# Changes to a minibinder against D-glycero-beta-D-manno-heptose 1-phosphate adenylyltransferase

The target is bacterial D-glycero-beta-D-manno-heptose 1-phosphate adenylyltransferase.

Target sequence: MNKKILNIEELKEVLNIIRNKKNENQKIVFTNGCFDILHRGHVEYLQKAKELGDLLILGLNSDLSVKKLKGENRPINNEEDRAIVLSALECIDYITIFNEDTPFELIKIVKPDILVKGGDYKIENVVGREFAKETILIDFVDGYSTTKTIKNINKNINKNINN

Starting binder: DEKFYWGLGFDLADLYSLDEFLALSDDEFDALYREYRDRVGYEGPDDAASRALARRRAAQLMAYRERSDQ

The two are predicted to dock like this:
């Protein structure tokens, strides 16, 4: 059993334990994402998010959630495989998969000290910010994306076929 | 209630970019809200506060969807 990958009930128990420990004020950081084909940009983003606090909780978009966002051909890697790969990253403390249309309900459960989002969001458009003490935007490293990785793979396949 | 608001957001995200959506007038948004409400049979309130919340949620959903690749 992977100790980092928690269902909702396990997450609630861990949060209760963390928040009831005397003499510890652990700062909880939360972010969500698809993290389909893991790349350098994902890792640097998650490391930056972890540096903002003591514990990083990742809300992992389920296969259903990804399909609503990116279409039926995504994700490339299913949610269980994505969770296992992400759990190997030192910077991630806990992972919870969510099926909802947005991370709104999961963020409401977590009530993080810091809610982290990537990109150039306007802060007023961040889902779930009303449940966090602070919201911080972190830019992804330019030039990395799952879409670009897929395109590069397809270019290489086409070169091999034509050879 | 949140399912209704996110569903509206997904529906409108197929028609508008976030920037186009934010440029809608109050009357234009209210018409879209009421059309969707009637189409899905939503029984919640249809007052100014509910429409303002729905508008905020739709904008949040569109931003979330446009940035999901990151």
């Amino acid at each position: 059993m992977n100790k980092k990958i928690l269902n909702i009930e396990e997450l609630k128990e861990v949060l209760n334990i963390i928040r009831n420990k005397k003499n510890e004020n652990q700062k909880i950081v939360f972010t969500n994402g698809c993290f389909d084909i893991l790349h350098r940009g994902h890792v640097e983003y998650l490391q930056k998010a972890k540096e903002l606090g003591d514990l990083l909780i990742l809300g992992l978009n389920s296969d259903l959630s990804v399909k609503k966002l990116k279409g039926e051909n995504r994700p490339i890697n299913n949610e269980e495989d994505r969770a296992i790969v992400l759990s190997a990253l030192e910077c991630i403390d806990y992972i919870t998969i969510f099926n909802e249309d947005t991370p709104f309900e999961l963020i409401k459960i977590v009530k993080p000290d810091i809610l982290v989002k990537g990109g150039d969001y306007k802060i007023e458009n961040v889902v779930g910010r009303e449940f966090a003490k602070e919201t911080i935007l972190i830019d992804f490293v330019d030039g990395y994306s799952t879409t670009k990785t897929i395109k590069n793979i397809n270019k290489n396949i086409n070169k091999n076929i034509n050879n | 209630d949140e399912k209704f608001y996110w569903g509206l957001g997904f529906d409108l995200a197929d028609l508008y970019s976030l920037d186009e959506f934010l440029a809608l007038s109050d009357d234009e948004f209210d018409a879209l809200y009421r059309e969707y409400r009637d189409r899905v049979g939503y029984e919640g309130p249809d007052d100014a506060a509910s429409r303002a919340l729905a508008r905020r949620r739709a904008a949040q959903l569109m931003a979330y969807r446009e940035r999901s690749d990151q």

All structures and binding outcomes here are computed predictions rather than measurements.

## 1. p.Glu2Leu and p.Phe10Met

Both positions lie in the binder's first helix, where Glu2 rests against target Phe104 and Phe10 against target Lys68, Leu69 and Asp101. Predicted affinity falls sharply from the starting design, which remains the current lead. The mutant cannot be placed reliably on the target. Flexible methionine may be a poor substitute for a flat ring, but the two changes cannot be separated.

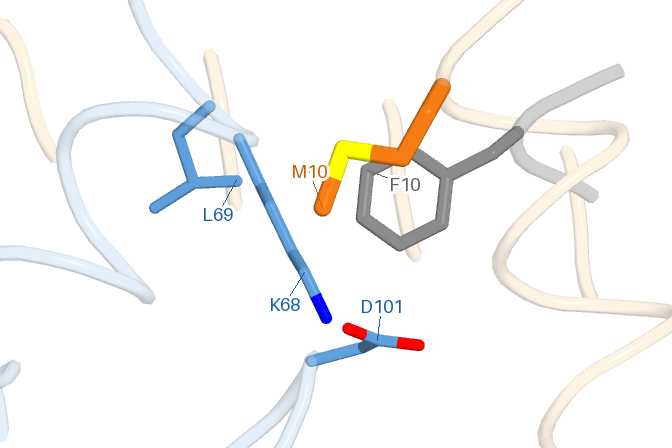
The p.Phe10Met change, with the old side chain in gray, the new in orange, and target Lys68, Leu69 and Asp101 in blue. Here and below, any dashes link polar atoms that lie close in one sampled model; the text counts only contacts that most of the models share.

## 2. p.Tyr64Glu

Tyr64, in the binder's fourth helix, hydrogen-bonds to target Asn61 and lies against Leu69, Thr102 and Pro103. The change is predicted to be severely damaging, and no dependable binding mode emerges. Glutamate probably fails because it removes the ring and puts a charge among largely nonpolar neighbours.

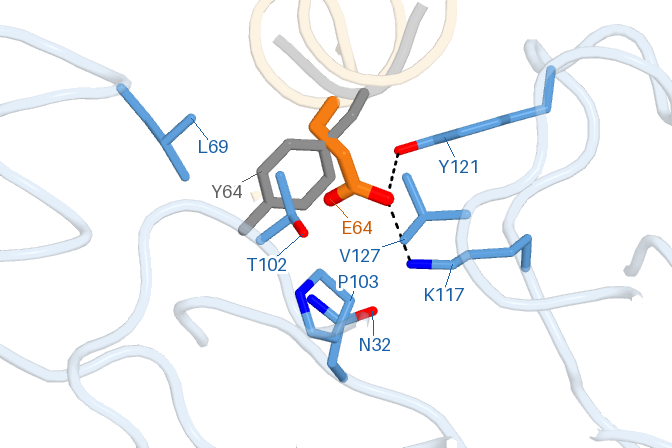
The p.Tyr64Glu change among target Leu69, Thr102, Pro103 and Tyr121.

## 3. p.Phe10Tyr

This change adds a hydroxyl to the ring touching target Lys68, Leu69 and Asp101. The mutant is inferior by the score. Tyrosine keeps those neighbours and hydrogen-bonds to the backbone of target Asp101, while binder Arg67 gains contact with target Asp120. The contacts do not explain the loss, though partly burying a hydroxyl may cost more than its bond returns.

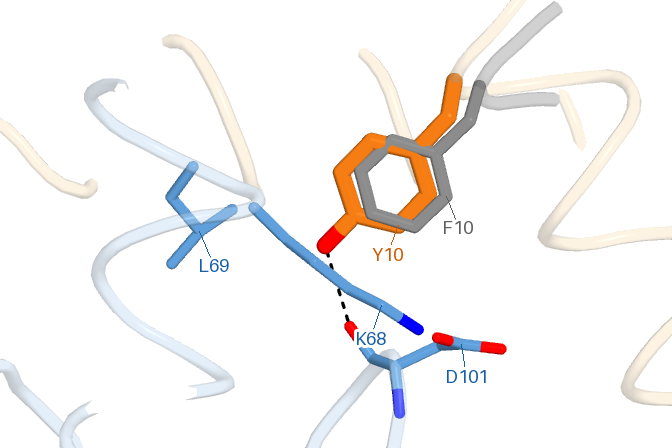
The p.Phe10Tyr change beside target Lys68, Leu69 and Asp101.

## 4. p.Trp6Val and p.Arg67Lys

Binder Trp6, in the first helix, spans target Asp101, Thr102, Phe104 and Val127. Arg67, in the fourth, pairs with target Asp120 and leans on Tyr121. Together the changes are expected to hurt badly, and the modelled complex becomes uncertain. Lysine retains the charge whereas valine gives up most of a broad ring surface, making Trp6 the likelier, though unproven, cause.

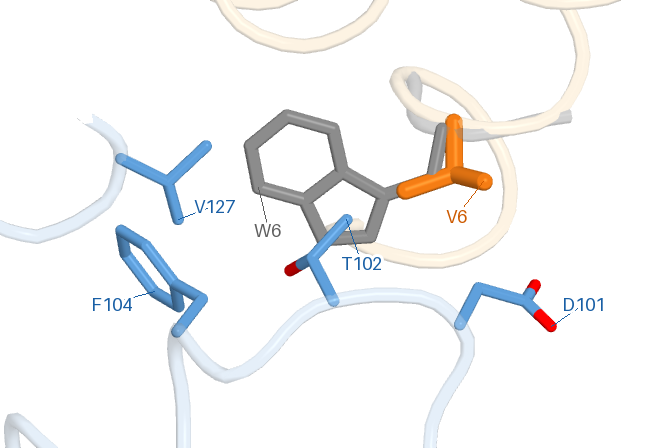
The p.Trp6Val change facing target Asp101, Thr102, Phe104 and Val127.

## 5. p.Gln70Glu

Gln70 ends the binder's C-terminal loop and touches target Phe140. The change is predicted to strengthen binding, and this mutant becomes the current lead. Glu70 makes backbone-to-backbone hydrogen bonds with target Cys34 and Phe35, and binder Tyr64 adds a backbone hydrogen bond to target Tyr121. The negative charge plausibly draws the tail toward a region that includes target Lys70 and two histidines.

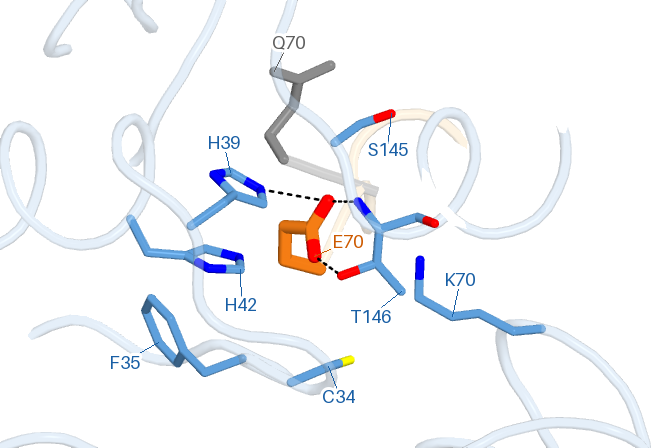
The p.Gln70Glu change near target Cys34, Phe35, His39, His42 and Lys70, with the old binder laid onto the new pose.

## 6. p.Leu18Arg, p.Tyr64Leu and p.Glu70Ala

Leu18, in the binder's second helix, only grazes target Asn125. Tyr64 sits against target Asn61, Leu69, Thr102 and Pro103, and Glu70 holds the backbone of target Cys34 and Phe35. Predicted affinity falls far below the current lead's, with no trustworthy placement. Leucine lacks tyrosine's ring and hydroxyl, so nonpolar character alone may not suffice at position 64, although the other changes could contribute.

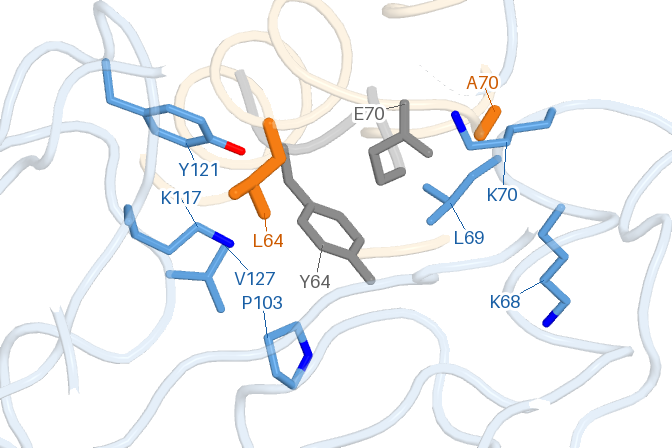
The p.Tyr64Leu and p.Glu70Ala changes near target Leu69, Lys70, Pro103 and Tyr121, with the mutant laid onto the earlier pose.

## 7. p.Glu70Ala

Here only Glu70, bonded to the backbone of target Cys34 and Phe35, is replaced. This is expected to hurt. Alanine touches target Phe35 but loses both hydrogen bonds, suggesting that the acidic side chain helps position the tail's backbone. The loss is milder than in mutant 6, implicating the changes at binder positions 18 or 64 there.

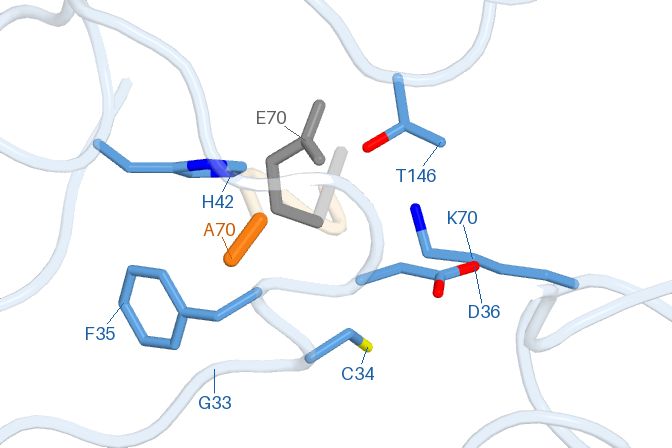
The p.Glu70Ala change near target Cys34, Phe35, His42 and Lys70.

## 8. p.Gly7Asp, p.Gln60Glu and p.Arg67Phe

Gly7, in the binder's first helix, has no consistent partner. In the fourth helix, Gln60 touches target Asn125, and Arg67 engages target Asp120 and Tyr121. The combination is predicted to be advantageous, and all three changes enter the current lead.

Phe67 lies against target Asp120 and Tyr121, so the former salt bridge appears dispensable. Glu60 extends its contact to target Val127, and binder Lys3 gains a salt bridge with target Asp101. These gains may outweigh a few lost contacts and the like charges now facing target Lys68, Asp101 and Glu130, but no single change can be credited.

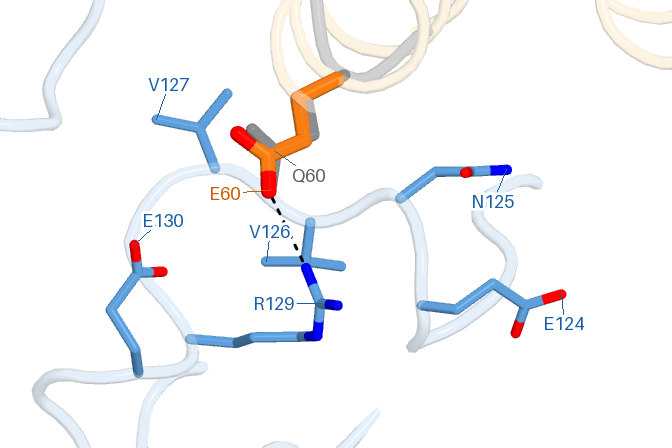
The p.Gln60Glu change beside target Asn125, Val127, Arg129 and Glu130.

## 9. p.Trp6Met, p.Glu60Gln and p.Ser68Asp

Binder Trp6 covers target Asp101, Thr102, Phe104 and Val127, and Glu60 touches target Asn125 and Val127. Ser68, in the tail, brushes target Cys34, Leu69, Lys70 and Tyr121. The mutant is far inferior by the score and has no credible modelled pose. Earlier leads accommodate Gln60, so suspicion falls mainly on the lost tryptophan or the added tail charge.

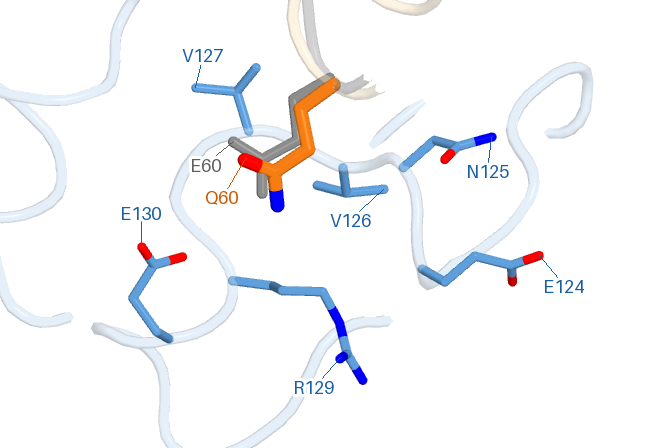
The p.Glu60Gln change beside target Asn125, Val127, Arg129 and Glu130.

## 10. p.Asp14Glu, p.Tyr36His and p.Ala59Gly

Binder Asp14 and Tyr36, in the first and third helices, make no lasting target contact, while Ala59 in the fourth skims target Asn125. These changes are predicted to weaken binding. The new residues stay equally peripheral, although binder Ala63 gains contact with target Asn125 and Glu70 loses contact with target Phe140. The contacts offer little explanation; glycine may loosen the helix.

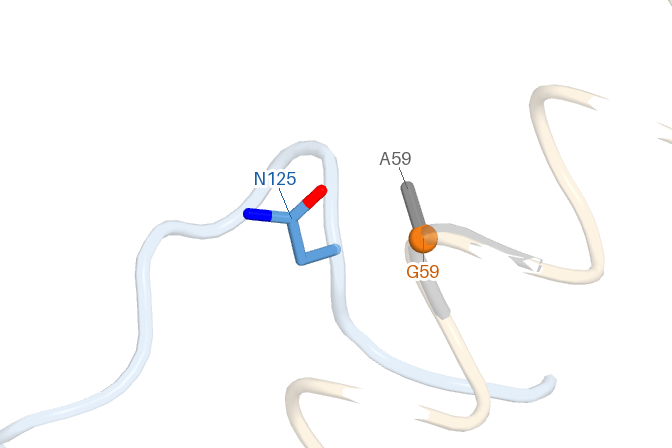
The p.Ala59Gly change near target Asn125.

## 11. p.Glu60Arg

Binder Glu60 rests on target Asn125 and Val127, close to the like-charged Glu130. Reversing its charge is predicted to be highly damaging. Arg60 does pair with target Glu130 and hydrogen-bonds to the backbone of Glu124, but it also approaches the target's positive Arg129. Meanwhile, binder Arg57 loses its own bridge to Glu130, and Arg65 leaves target Leu69. The new arginine seems to displace an existing interaction while adding repulsion.

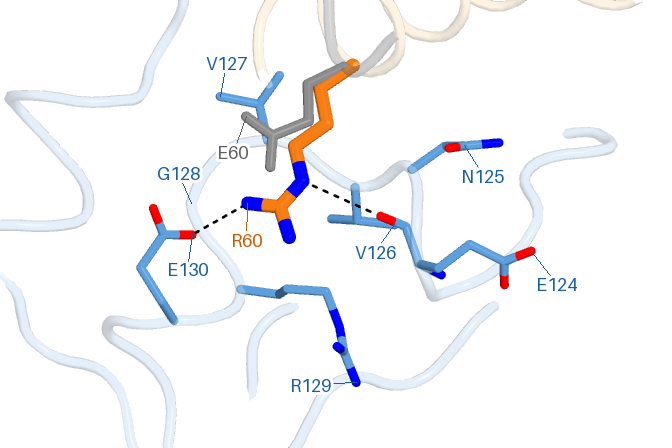
The p.Glu60Arg change beside target Glu124, Asn125, Val127, Arg129 and Glu130.

## 12. p.Glu35Ala and p.Met62Leu

Neither Glu35, in the binder's third helix, nor Met62, in the fourth, contacts the target consistently. Predicted affinity rises, and both changes join the current lead.

The new side chains also stay off the interface, but the tail rearranges. Binder Ser68 hydrogen-bonds to target Lys70, and Asp69 trades its bridge with that lysine for contacts with target Gly33 and Cys34. Glu70 leaves target Cys34 and Phe35 and forms salt bridges with target Lys70 and Arg74. The effect is presumably indirect, perhaps through the binder's own packing.

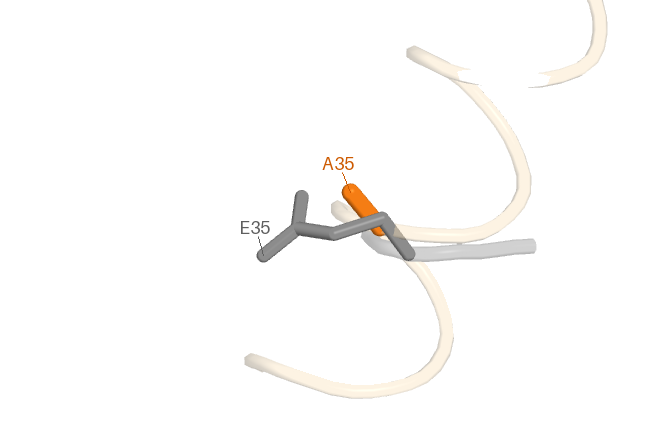
The p.Glu35Ala change, with no target residue close enough to be drawn.

## 13. p.Arg57Asn and p.Glu70Gln

Arg57, in the binder's fourth helix, lies on target Phe104 and pairs with Glu130. Binder Glu70 bridges to target Lys70 and Arg74 and hydrogen-bonds to His39, His42 and Thr147. The pair is predicted to weaken binding greatly. Asn57 has no stable partner, and Gln70 returns to target Phe140, with neighbouring tail contacts also lost. Removing charge pairs at two separate sites probably accounts for the drop.

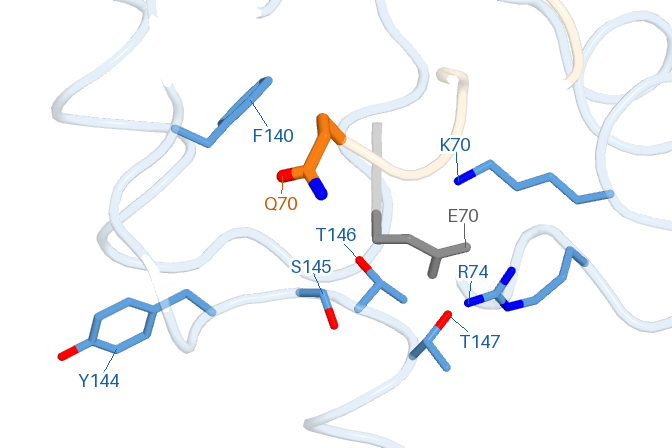
The p.Glu70Gln change near target Lys70, Arg74, Phe140 and Thr147.

## 14. p.Ala63Met and p.Glu70Asp

Ala63, in the binder's fourth helix, touches target Tyr121, while Glu70 reaches target Lys70 and Arg74. By the score, this mutant is inferior to the current lead. Met63 adds contacts with target Lys122 and Asn125. Asp70 bonds to the backbone of target Phe35 and Thr146 but makes neither salt bridge. Aspartate may simply be too short, although methionine's share is unknown.

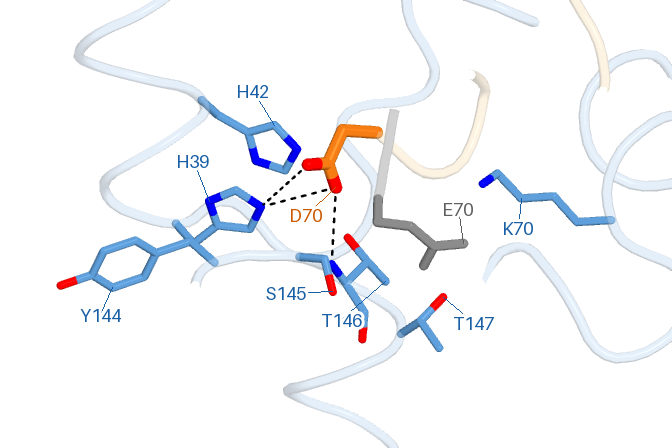
The p.Glu70Asp change near target His39, His42, Lys70 and Thr146.

## 15. p.Asp7Glu

Binder Asp7 sits near the like-charged target Asp101. Lengthening it is predicted to be tolerated, with essentially no difference, and the current lead keeps Asp7. Glu7 faces the same charge, while binder Lys3 is no longer near target Lys68. Side-chain length apparently matters little between these two acids.

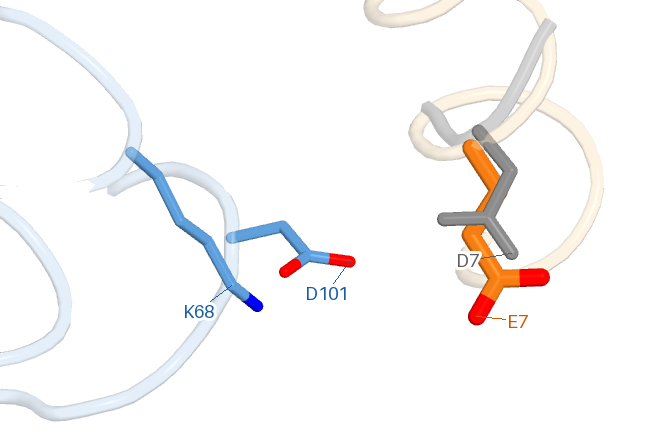
The p.Asp7Glu change near target Lys68 and Asp101.

## 16. p.Phe10Met, p.Arg57Glu and p.Glu60Asp

Binder Phe10 touches target Lys68 and Asp101, and Arg57 engages target Phe104 and Glu130. Binder Glu60, still on target Asn125 and Val127, also bridges to Arg129 in the current lead. Predicted affinity falls steeply, and the binder's position becomes uncertain. Glu57 would probably repel target Glu130, Asp60 has less reach, and Met10 lacks the ring; any of these could contribute.

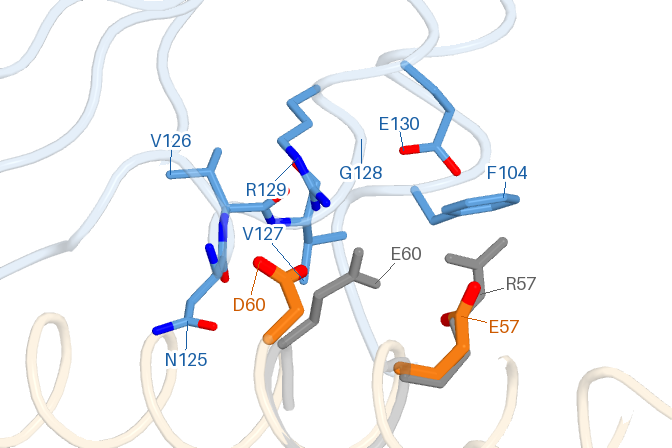
The p.Glu60Asp and p.Arg57Glu changes near target Phe104, Val127, Arg129 and Glu130, with the mutant laid onto the earlier pose.

## The final design and what the target favors

Mutant 12 is the best design overall, far superior to the start by the score and with a confidently predicted interface. It carries p.Gly7Asp, p.Glu35Ala, p.Gln60Glu, p.Met62Leu, p.Arg67Phe and p.Gln70Glu.

Final binder: DEKFYWDLGFDLADLYSLDEFLALSDDEFDALYRAYRDRVGYEGPDDAASRALARRRAAELLAYREFSDE

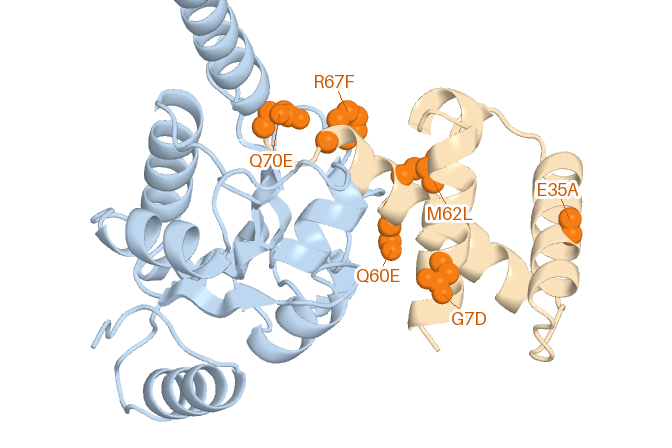
The whole final complex, with the target in pale blue, the binder in pale orange and side chains that differ from the start as orange spheres.

The predictions favor aromatic side chains on the binder's first and fourth helices: Trp6 over target Thr102, Phe104 and Val127, Phe10 beside target Lys68 and Asp101, and Tyr64 against target Asn61, Leu69 and Pro103. Every mutant lacking one of these rings fares much worse, although only Tyr64 loses its ring in isolation. Phe67 appears to suit target Tyr121, but its own contribution is unresolved.

The predictions also favor matched charges, with binder Arg57 facing target Glu130 and binder Glu60 facing target Arg129. At binder position 70, glutamate is preferred, apparently for both its charge and its reach to target Lys70 and Arg74, while binder Ser68 and Asp69 add hydrogen bonds alongside it.

The changes to avoid, on these predictions, are an acid at binder position 64, arginine at 60, tyrosine at 10, and a neutral or probably a shorter residue at 70. An added hydrogen bond or salt bridge does not guarantee a better design, and positions away from the interface can shift predicted affinity in either direction.